# Changes to a minibinder against YxeO

The target is the probable amino-acid import ATP-binding protein YxeO, from bacteria.

Target sequence: MVFQSWNLFHNLTALQNITEGLIYAQKRPRHDAVAVAERLLKQVGLLHKKDHYPNSLSGGQKQRIGIARALAINPAVLLLDEPTSALDPEKVGEVLTLIQDIAANGQTMIIVTHEMEFARQVASRVVFMENGEIVEQGPPEQIFGAALHTRTQAFLARLRFQA

Starting binder sequence: MPIQKSIETKEGKRLNYAINVFEDYNYEGFFILIIQKQSKEEIENILQVLRELREEYDFEVFDLLIKVFEELLKEH

Predicted structure:
Amino acid sequence: MVFQSWNLFHNLTALQNITEGLIYAQKRPRHDAVAVAERLLKQVGLLHKKDHYPNSLSGGQKQRIGIARALAINPAVLLLDEPTSALDPEKVGEVLTLIQDIAANGQTMIIVTHEMEFARQVASRVVFMENGEIVEQGPPEQIFGAALHTRTQAFLARLRFQA
Amino acid sequence: MPIQKSIETKEGKRLNYAINVFEDYNYEGFFILIIQKQSKEEIENILQVLRELREEYDFEVFDLLIKVFEELLKEH
């Protein structure tokens, strides 16, 4: 199993990690960039951590800062690769709640995961992939509750056994 | 470092996107989750982003995502 983690600039605070793209890529005035970043930090529940460096943040806090940084540019689509894979079970719930809040605001997201419970709670559409193929796709209640393909059924059985 | 980029549509509109770098998952099963229902225009914009990513990174996951969103476009 291969996990992805967010790469924050270690020498920048949480606030600076979010403002970096706004100031230097989008050429926004610093005061505007800071206002946007503080709003996003509040949205991810970390405004009180704005002046902290990544080394002093938990894995779940770093993931939420990374998501805030990605949201700062108003993306048409947010692509997340295994956003909870480096987190202990306690911290997964924080990211799950955040993803649900982002979705409620209308943000399109594409998330790669093999965490079944996370997938079941956040997805509008689930695509099961194995060996470079789309095996089955549909709503989460179909894929996790009534899978049609034996490859999907076998994979779900392995995940439930390992859980 | 997460990749934050923008591209220009044929209509001259700037599209921003953000992506974490993928690693190789090609031998074990996994789920791709699509969150939110998209309009036809949103699907077309997402396809343009995915094709740009496919050209830049040559990752199999982008070919599969393009197929998924092409099917979604047909549903509209």
């Amino acid at each position: 199993m291969v996990f992805q983690s967010w790469n924050l600039f270690h020498n920048l605070t949480a606030l600076q990690n979010i403002t970096e793209g706004l100031i230097y890529a989008q050429k926004r005035p610093r005061h505007d960039a800071v206002a946007v970043a503080e709003r996003l930090l509040k949205q991810v529940g970390l405004l009180h951590k704005k002046d902290h460096y990544p080394n002093s943040l938990s894995g779940g806090q770093k993931q939420r800062i990374g998501i805030a940084r990605a949201l700062a540019i108003n993306p048409a689509v947010l692509l997340l690769d295994e956003p909870t894979s480096a987190l202990d079970p306690e911290k997964v719930g924080e990211v799950l709640t955040l993803i649900q809040d982002i979705a409620a605001n209308g943000q399109t997201m594409i998330i790669v995961t093999h965490e079944m419970e996370f997938a079941r709670q956040v997805a509008s559409r689930v695509v099961f992939m194995e060996n470079g193929e789309i095996v089955e796709q549909g709503p989460p209640e179909q894929i996790f509750g009534a899978a049609l393909h034996t490859r999907t059924q076998a994979f779900l059985a392995r995940l439930r056994f390992q859980a | 470092m997460p990749i934050q980029k923008s591209i220009e549509t044929k209509e001259g509109k700037r599209l921003n996107y953000a992506i974490n770098v993928f690693e190789d998952y090609n031998y074990e099963g996994f789920f791709i989750l699509i969150i939110q229902k998209q309009s036809k225009e949103e699907i077309e914009n997402i396809l343009q982003v995915l094709r740009e990513l496919r050209e830049e990174y040559d990752f199999e996951v982008f070919d599969l995502l393009i197929k998924v969103f092409e099917e979604l476009l047909k549903e509209h």

All structures and binding outcomes here are computational predictions rather than measurements.

## Round 1: A18E/F30L

A18E/F30L is disfavored by the calculation, so the starting design remains the parent sequence. Both strand positions keep their partners: binder residue 18 lies against target Ala70, and residue 30 against target Val112 and Met129. An added charge or a lost aromatic ring could be responsible, but the contacts do not settle it.

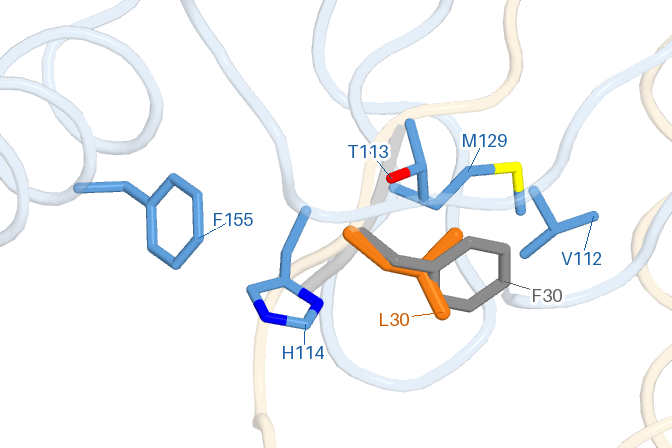
F30L near target Val112 and Met129, with the old side chain gray, the new one orange and target residues blue. Only one of the repeated predictions is pictured each time, with dashes for its possible hydrogen bonds; the text goes by what most predictions agree on, which may be fewer bonds.

## Round 2: I32F/L33R

I32F/L33R is predicted to be harmful and is dropped. These neighbors in the binder's third strand lose their backbone hydrogen bonds to target Val127 and Ile111, respectively. Arginine gains a bond to the backbone of target Val122 but gives up leucine's packing against Thr113, Phe118, Ala119 and Val126. Disturbed strand pairing and a charge in a largely nonpolar site are both plausible costs.

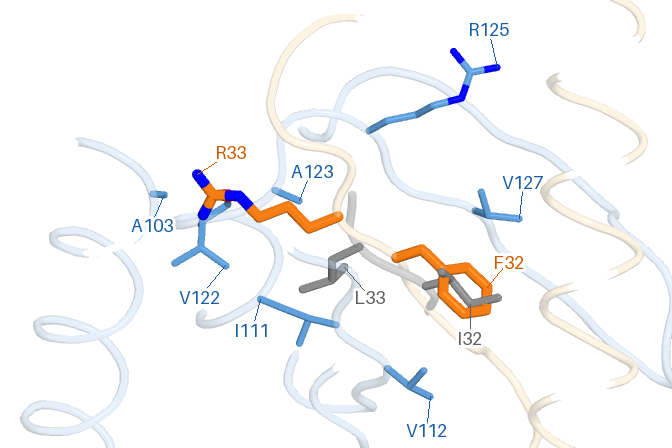
I32F/L33R near target Ile111, Val122 and Val127.

## Round 3: Y17V

Y17V is expected to leave affinity about the same and is not kept. In the binder's second strand, tyrosine only grazes target Ile73, Pro75 and Val77, whereas valine rests against Val77. The large ring appears dispensable here.

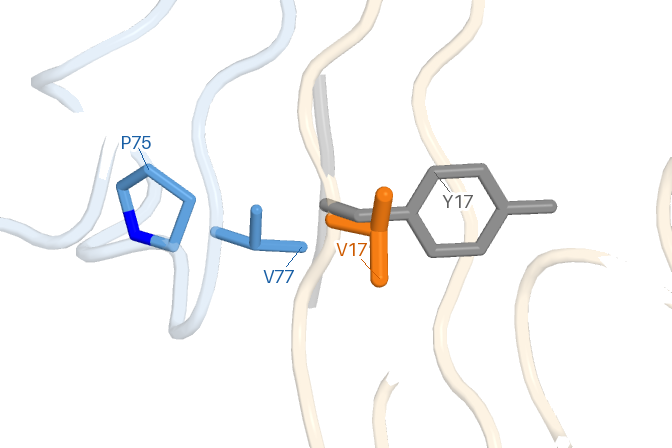
Y17V beside target Pro75 and Val77.

## Round 4: F31L

F31L is predicted to be harmless but is not adopted. Binder Phe31, in the third strand, pairs with the backbone of target Thr113 and sits among Phe128, Phe144, Phe155 and nearby aliphatic residues. Leucine instead pairs with target Val127 and touches Ile110 and Met129, suggesting a shifted strand. The contacts do not explain why this rearrangement is tolerated.

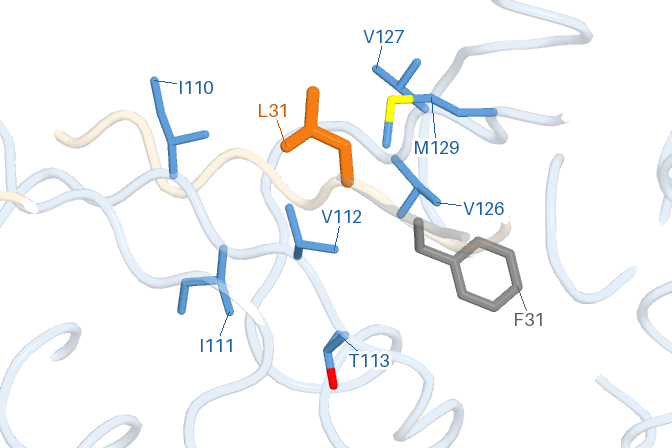
F31L with target Ile110, Thr113, Val127 and Met129.

## Round 5: Y27F

The calculation is indifferent to Y27F, and the parent sequence stands. Either ring at this binder loop position only brushes target Asn131, so the hydroxyl seems to contribute little in this design.

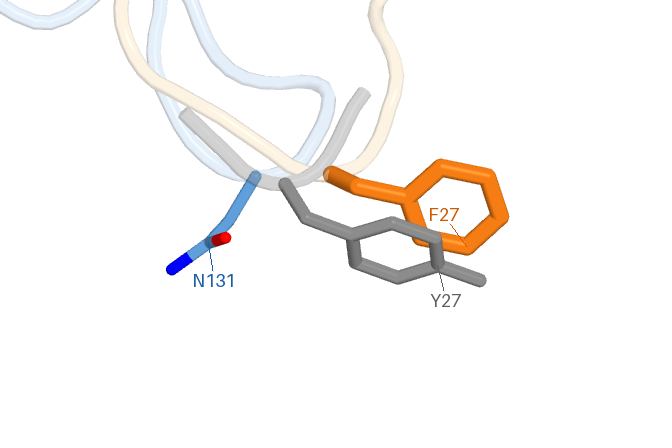
Y27F next to target Asn131.

## Round 6: V21L/L33I

V21L/L33I is predicted to be neutral and is set aside. Binder residue 21, previously at the fringe of the interface, now reaches target Phe3. At binder position 33, isoleucine preserves leucine's packing and its backbone bond to target Ile111, as suits a nonpolar residue comfortable in strands.

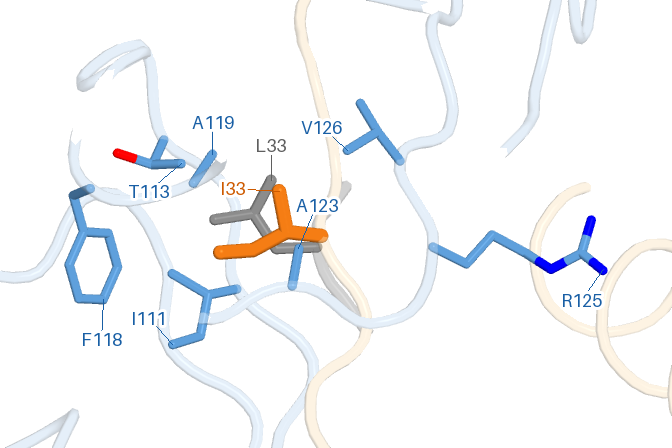
L33I among target Ile111, Phe118, Ala119 and Val126.

## Round 7: L33P

L33P is expected to reduce affinity and is discarded. Binder residue 33 loses its backbone bond to target Ile111 and leaves its nonpolar site, touching target Arg125 instead. Proline has no amide hydrogen and restricts backbone shape, which probably disrupts strand pairing.

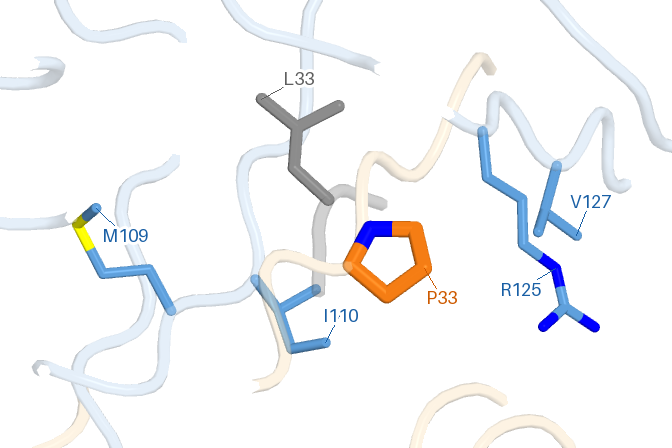
L33P near target Arg125 and Val127, with the old binder overlaid on the new pose.

## Round 8: N26Y

N26Y is neither favored nor disfavored by the calculation, so asparagine stays. This binder loop residue goes from skimming target Asn131 and Gly132 to forming a backbone hydrogen bond with Asn131. An extra modelled bond need not improve a design.

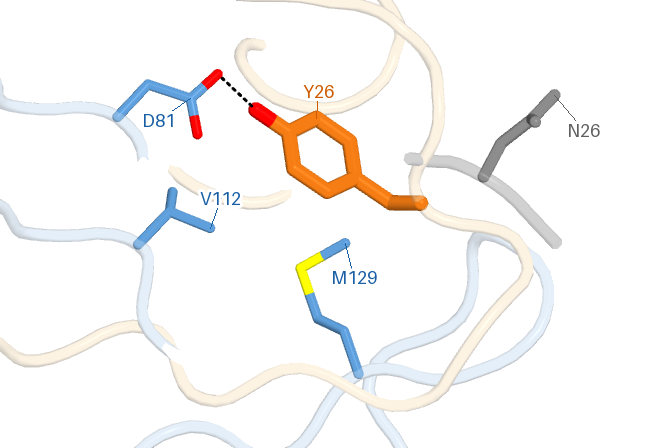
N26Y with target Asp81, Val112 and Met129.

## Round 9: E23D/L50I

No shift in affinity is expected from E23D/L50I, which is not retained. In the parent sequence, loop residue Glu23 lightly touches target Val2, Gln4 and Asp81, while binder Leu50 in the first helix grazes target Leu79. Neither replacement holds a stable contact, but there is apparently little to lose.

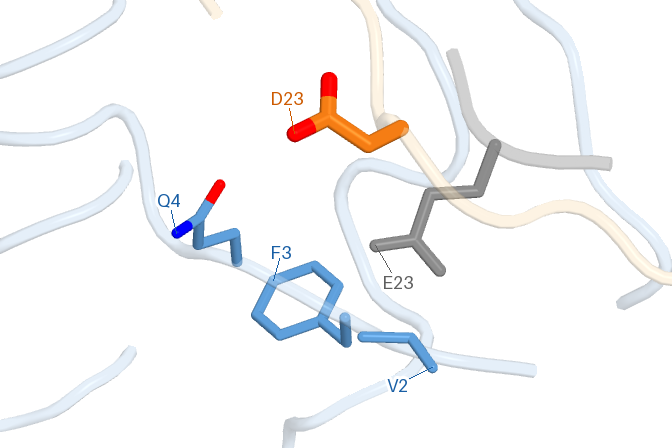
E23D near target Val2, Phe3 and Gln4.

## Round 10: N16K/L33P

N16K/L33P is strongly disfavored by the calculation and is dropped. Proline again removes the pairing with target Ile111. In the second strand, lysine also loses the hydrogen bonds that binder Asn16 makes to the backbones of target Ile73 and Ala76. Since L33P alone is less damaging, N16K probably adds to the penalty by loosening another strand.

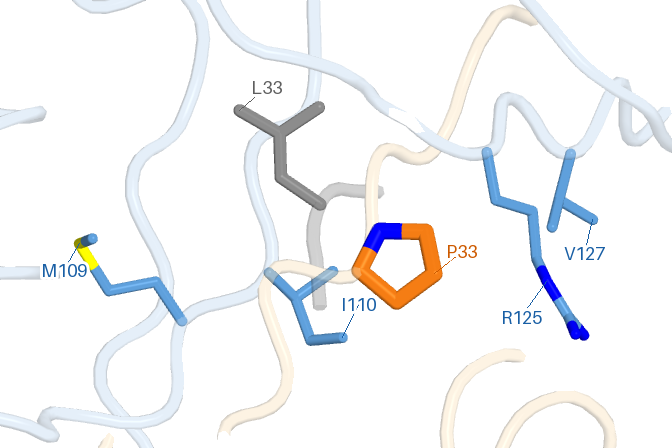
L33P beside target Ile110, Arg125 and Val127, with the old binder superposed on the new pose.

## Round 11: L64H/E75K

L64H/E75K is predicted to be harmless, leaving the parent sequence in place. In the binder's second helix, histidine maintains packing against target Met129 and Ile134 and bonds to the backbone of Gly132. E75K replaces a salt bridge to target Arg125 with neighboring positive charges. Either that bridge matters little or the two changes offset each other.

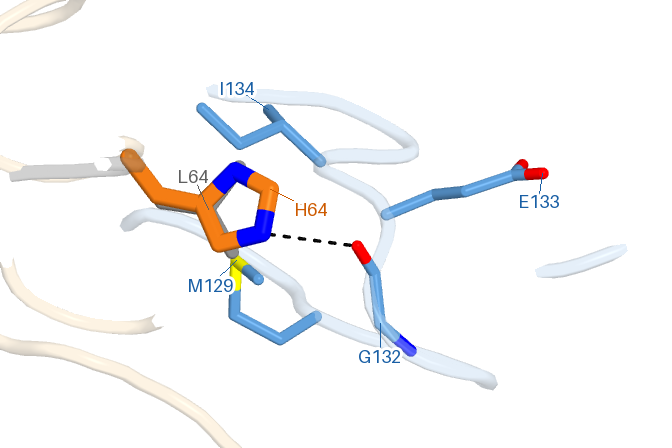
L64H against target Met129, Gly132 and Ile134.

## Round 12: Q4D/N16D

The calculation disfavors Q4D/N16D, and neither change is kept. Binder Gln4 and Asn16 both lie against target Ile73, and they hydrogen-bond to the backbones of target Arg69 and Ile73, respectively. The aspartates lose these bonds and the pairing with target Ala76. A likely reason is that a carboxylate, unlike an amide, cannot donate a hydrogen bond.

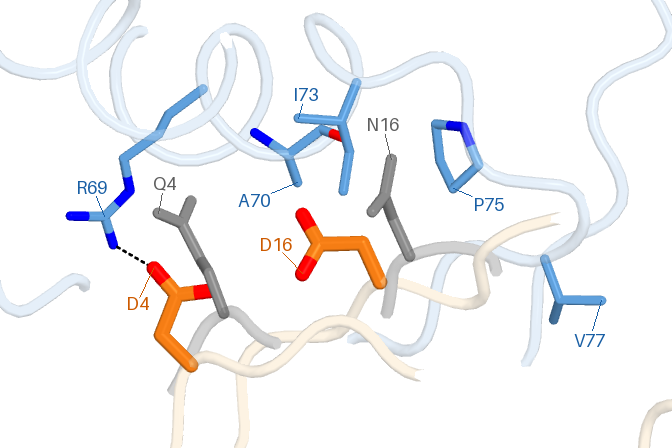
Q4D/N16D near target Arg69 and Ile73, with the old binder overlaid on the new pose.

## Round 13: L53H

L53H is predicted to be harmful, so leucine remains. From the first helix, binder Leu53 packs against target Leu79, whereas histidine finds no lasting target partner. A polar ring seems poorly matched to this aliphatic surface.

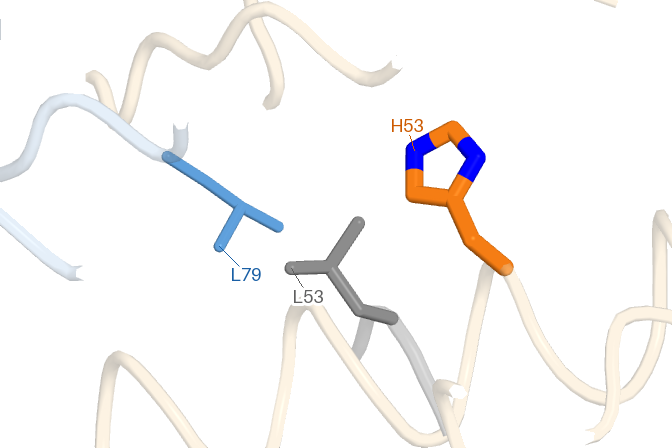
L53H and target Leu79.

## Round 14: Y25S/G29S

Y25S/G29S is expected to enhance affinity and becomes the parent sequence. Binder loop residue 25 gives up its hydrogen bond to target Asp81. In the third strand, where glycine makes only glancing contact, binder Ser29 packs against target Phe128 and Phe155, hydrogen-bonds to Glu130 and bonds through its backbone to His114. These contacts offer an explanation, although neither change is tested alone.

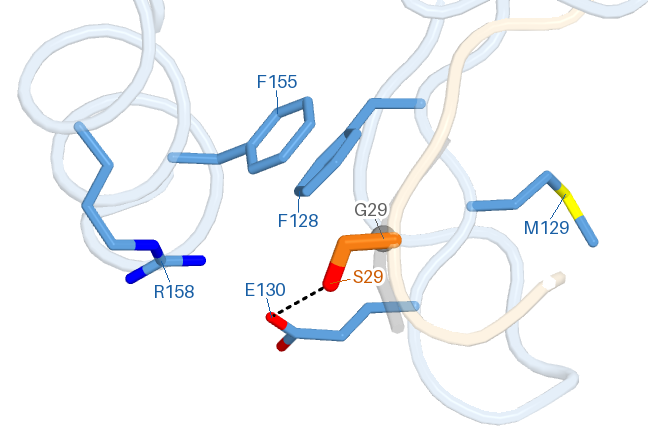
G29S among target Phe128, Glu130 and Phe155.

## Round 15: I35V

I35V is predicted to be neutral against the new parent sequence and is not adopted. At the end of the binder's third strand, valine keeps the backbone bond to target Met109 and the packing against Met109 and Val122, while exchanging Ile111 for Ala103. Either branched side chain appears adequate.

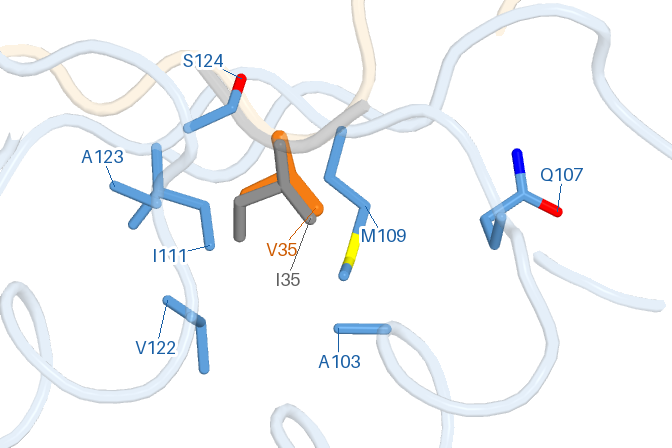
I35V with target Ala103, Met109, Ile111 and Val122.

## Round 16: L33A

L33A is favored by the calculation and joins Y25S/G29S in the parent sequence. Alanine retains the backbone bond to target Ile111, but its packing shrinks to Ala119. Elsewhere, binder Ile34 gains a bond to target Ser124, and binder Tyr17 meets target Ala76.

Leucine, isoleucine and alanine at position 33 all preserve the pairing that the arginine and proline designs lose. This suggests that backbone geometry matters more than bulk here, and a small side chain may let neighboring residues settle.

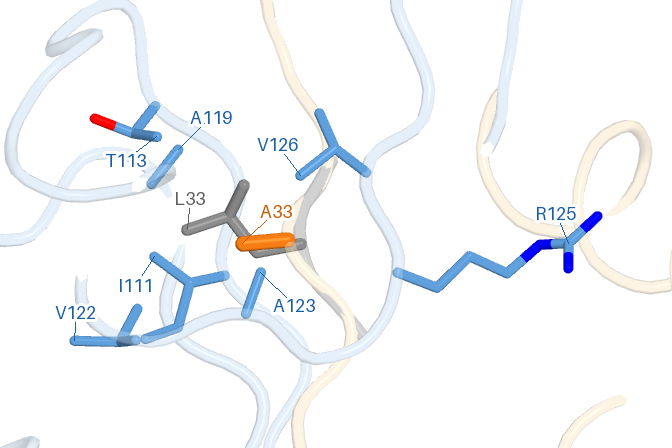
L33A near target Ile111 and Ala119.

## Round 17: I35V/L64Y

Predicted affinity holds roughly steady with I35V/L64Y, and the parent sequence is unchanged. Valine again trades target Ile111 for Ala103. In the binder's second helix, tyrosine covers target Met129 and Gly132 as leucine does, so its ring finds no new partner.

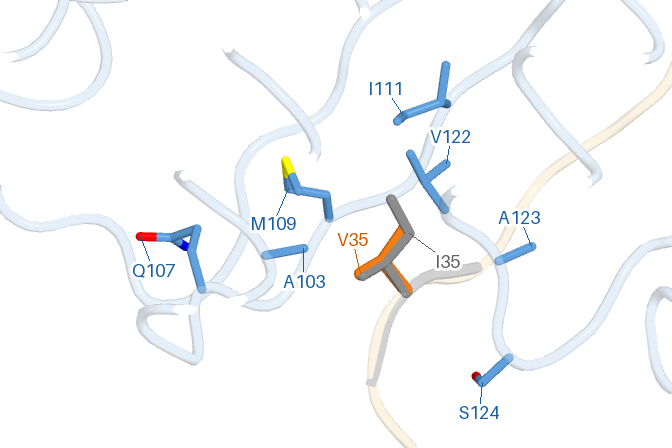
I35V beside target Ala103, Met109 and Val122.

## The design with Y25S/G29S/L33A

The best design overall carries Y25S/G29S/L33A. The calculation strongly favors it over the start, and its interface is predicted with confidence.

Final binder sequence: MPIQKSIETKEGKRLNYAINVFEDSNYESFFIAIIQKQSKEEIENILQVLRELREEYDFEVFDLLIKVFEELLKEH

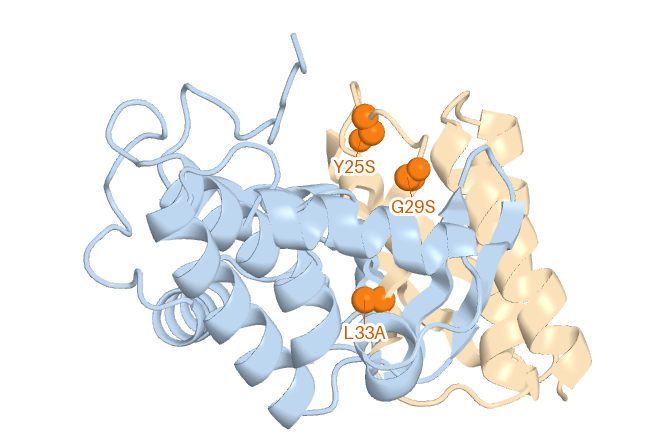
The final complex, with the target pale blue, the binder pale orange and side chains that differ from the start as orange spheres.

## What YxeO wants from a binder

The predictions favor a binder whose strands pair with the target's backbone. Binder positions 16, 18 and 20 pair along target Ala76 to Asp81. Binder positions 30 to 35 run between two target strands, bonding to Met109, Ile111 and Thr113 on one side and the stretch from Ser124 to Met129 on the other.

In that third strand, the calculation prefers alanine at position 33, and serine at 29 when accompanied by serine at loop position 25. The best design keeps nonpolar side chains at 30 to 32, with Phe31 in the target's aromatic cluster, though leucine is tolerated at 31. Position 35 accepts isoleucine or valine. Elsewhere, the predictions support keeping amides at binder positions 4 and 16, near target Ile73, and leucine at 53, against target Leu79. Binder positions 17, 26, 27 and 64 are more permissive.

The predictions argue against proline at 33 and histidine at 53. They also counsel caution with new charges at strand positions 4, 16, 18 and 33: every design carrying one is disfavored, although each includes a second change.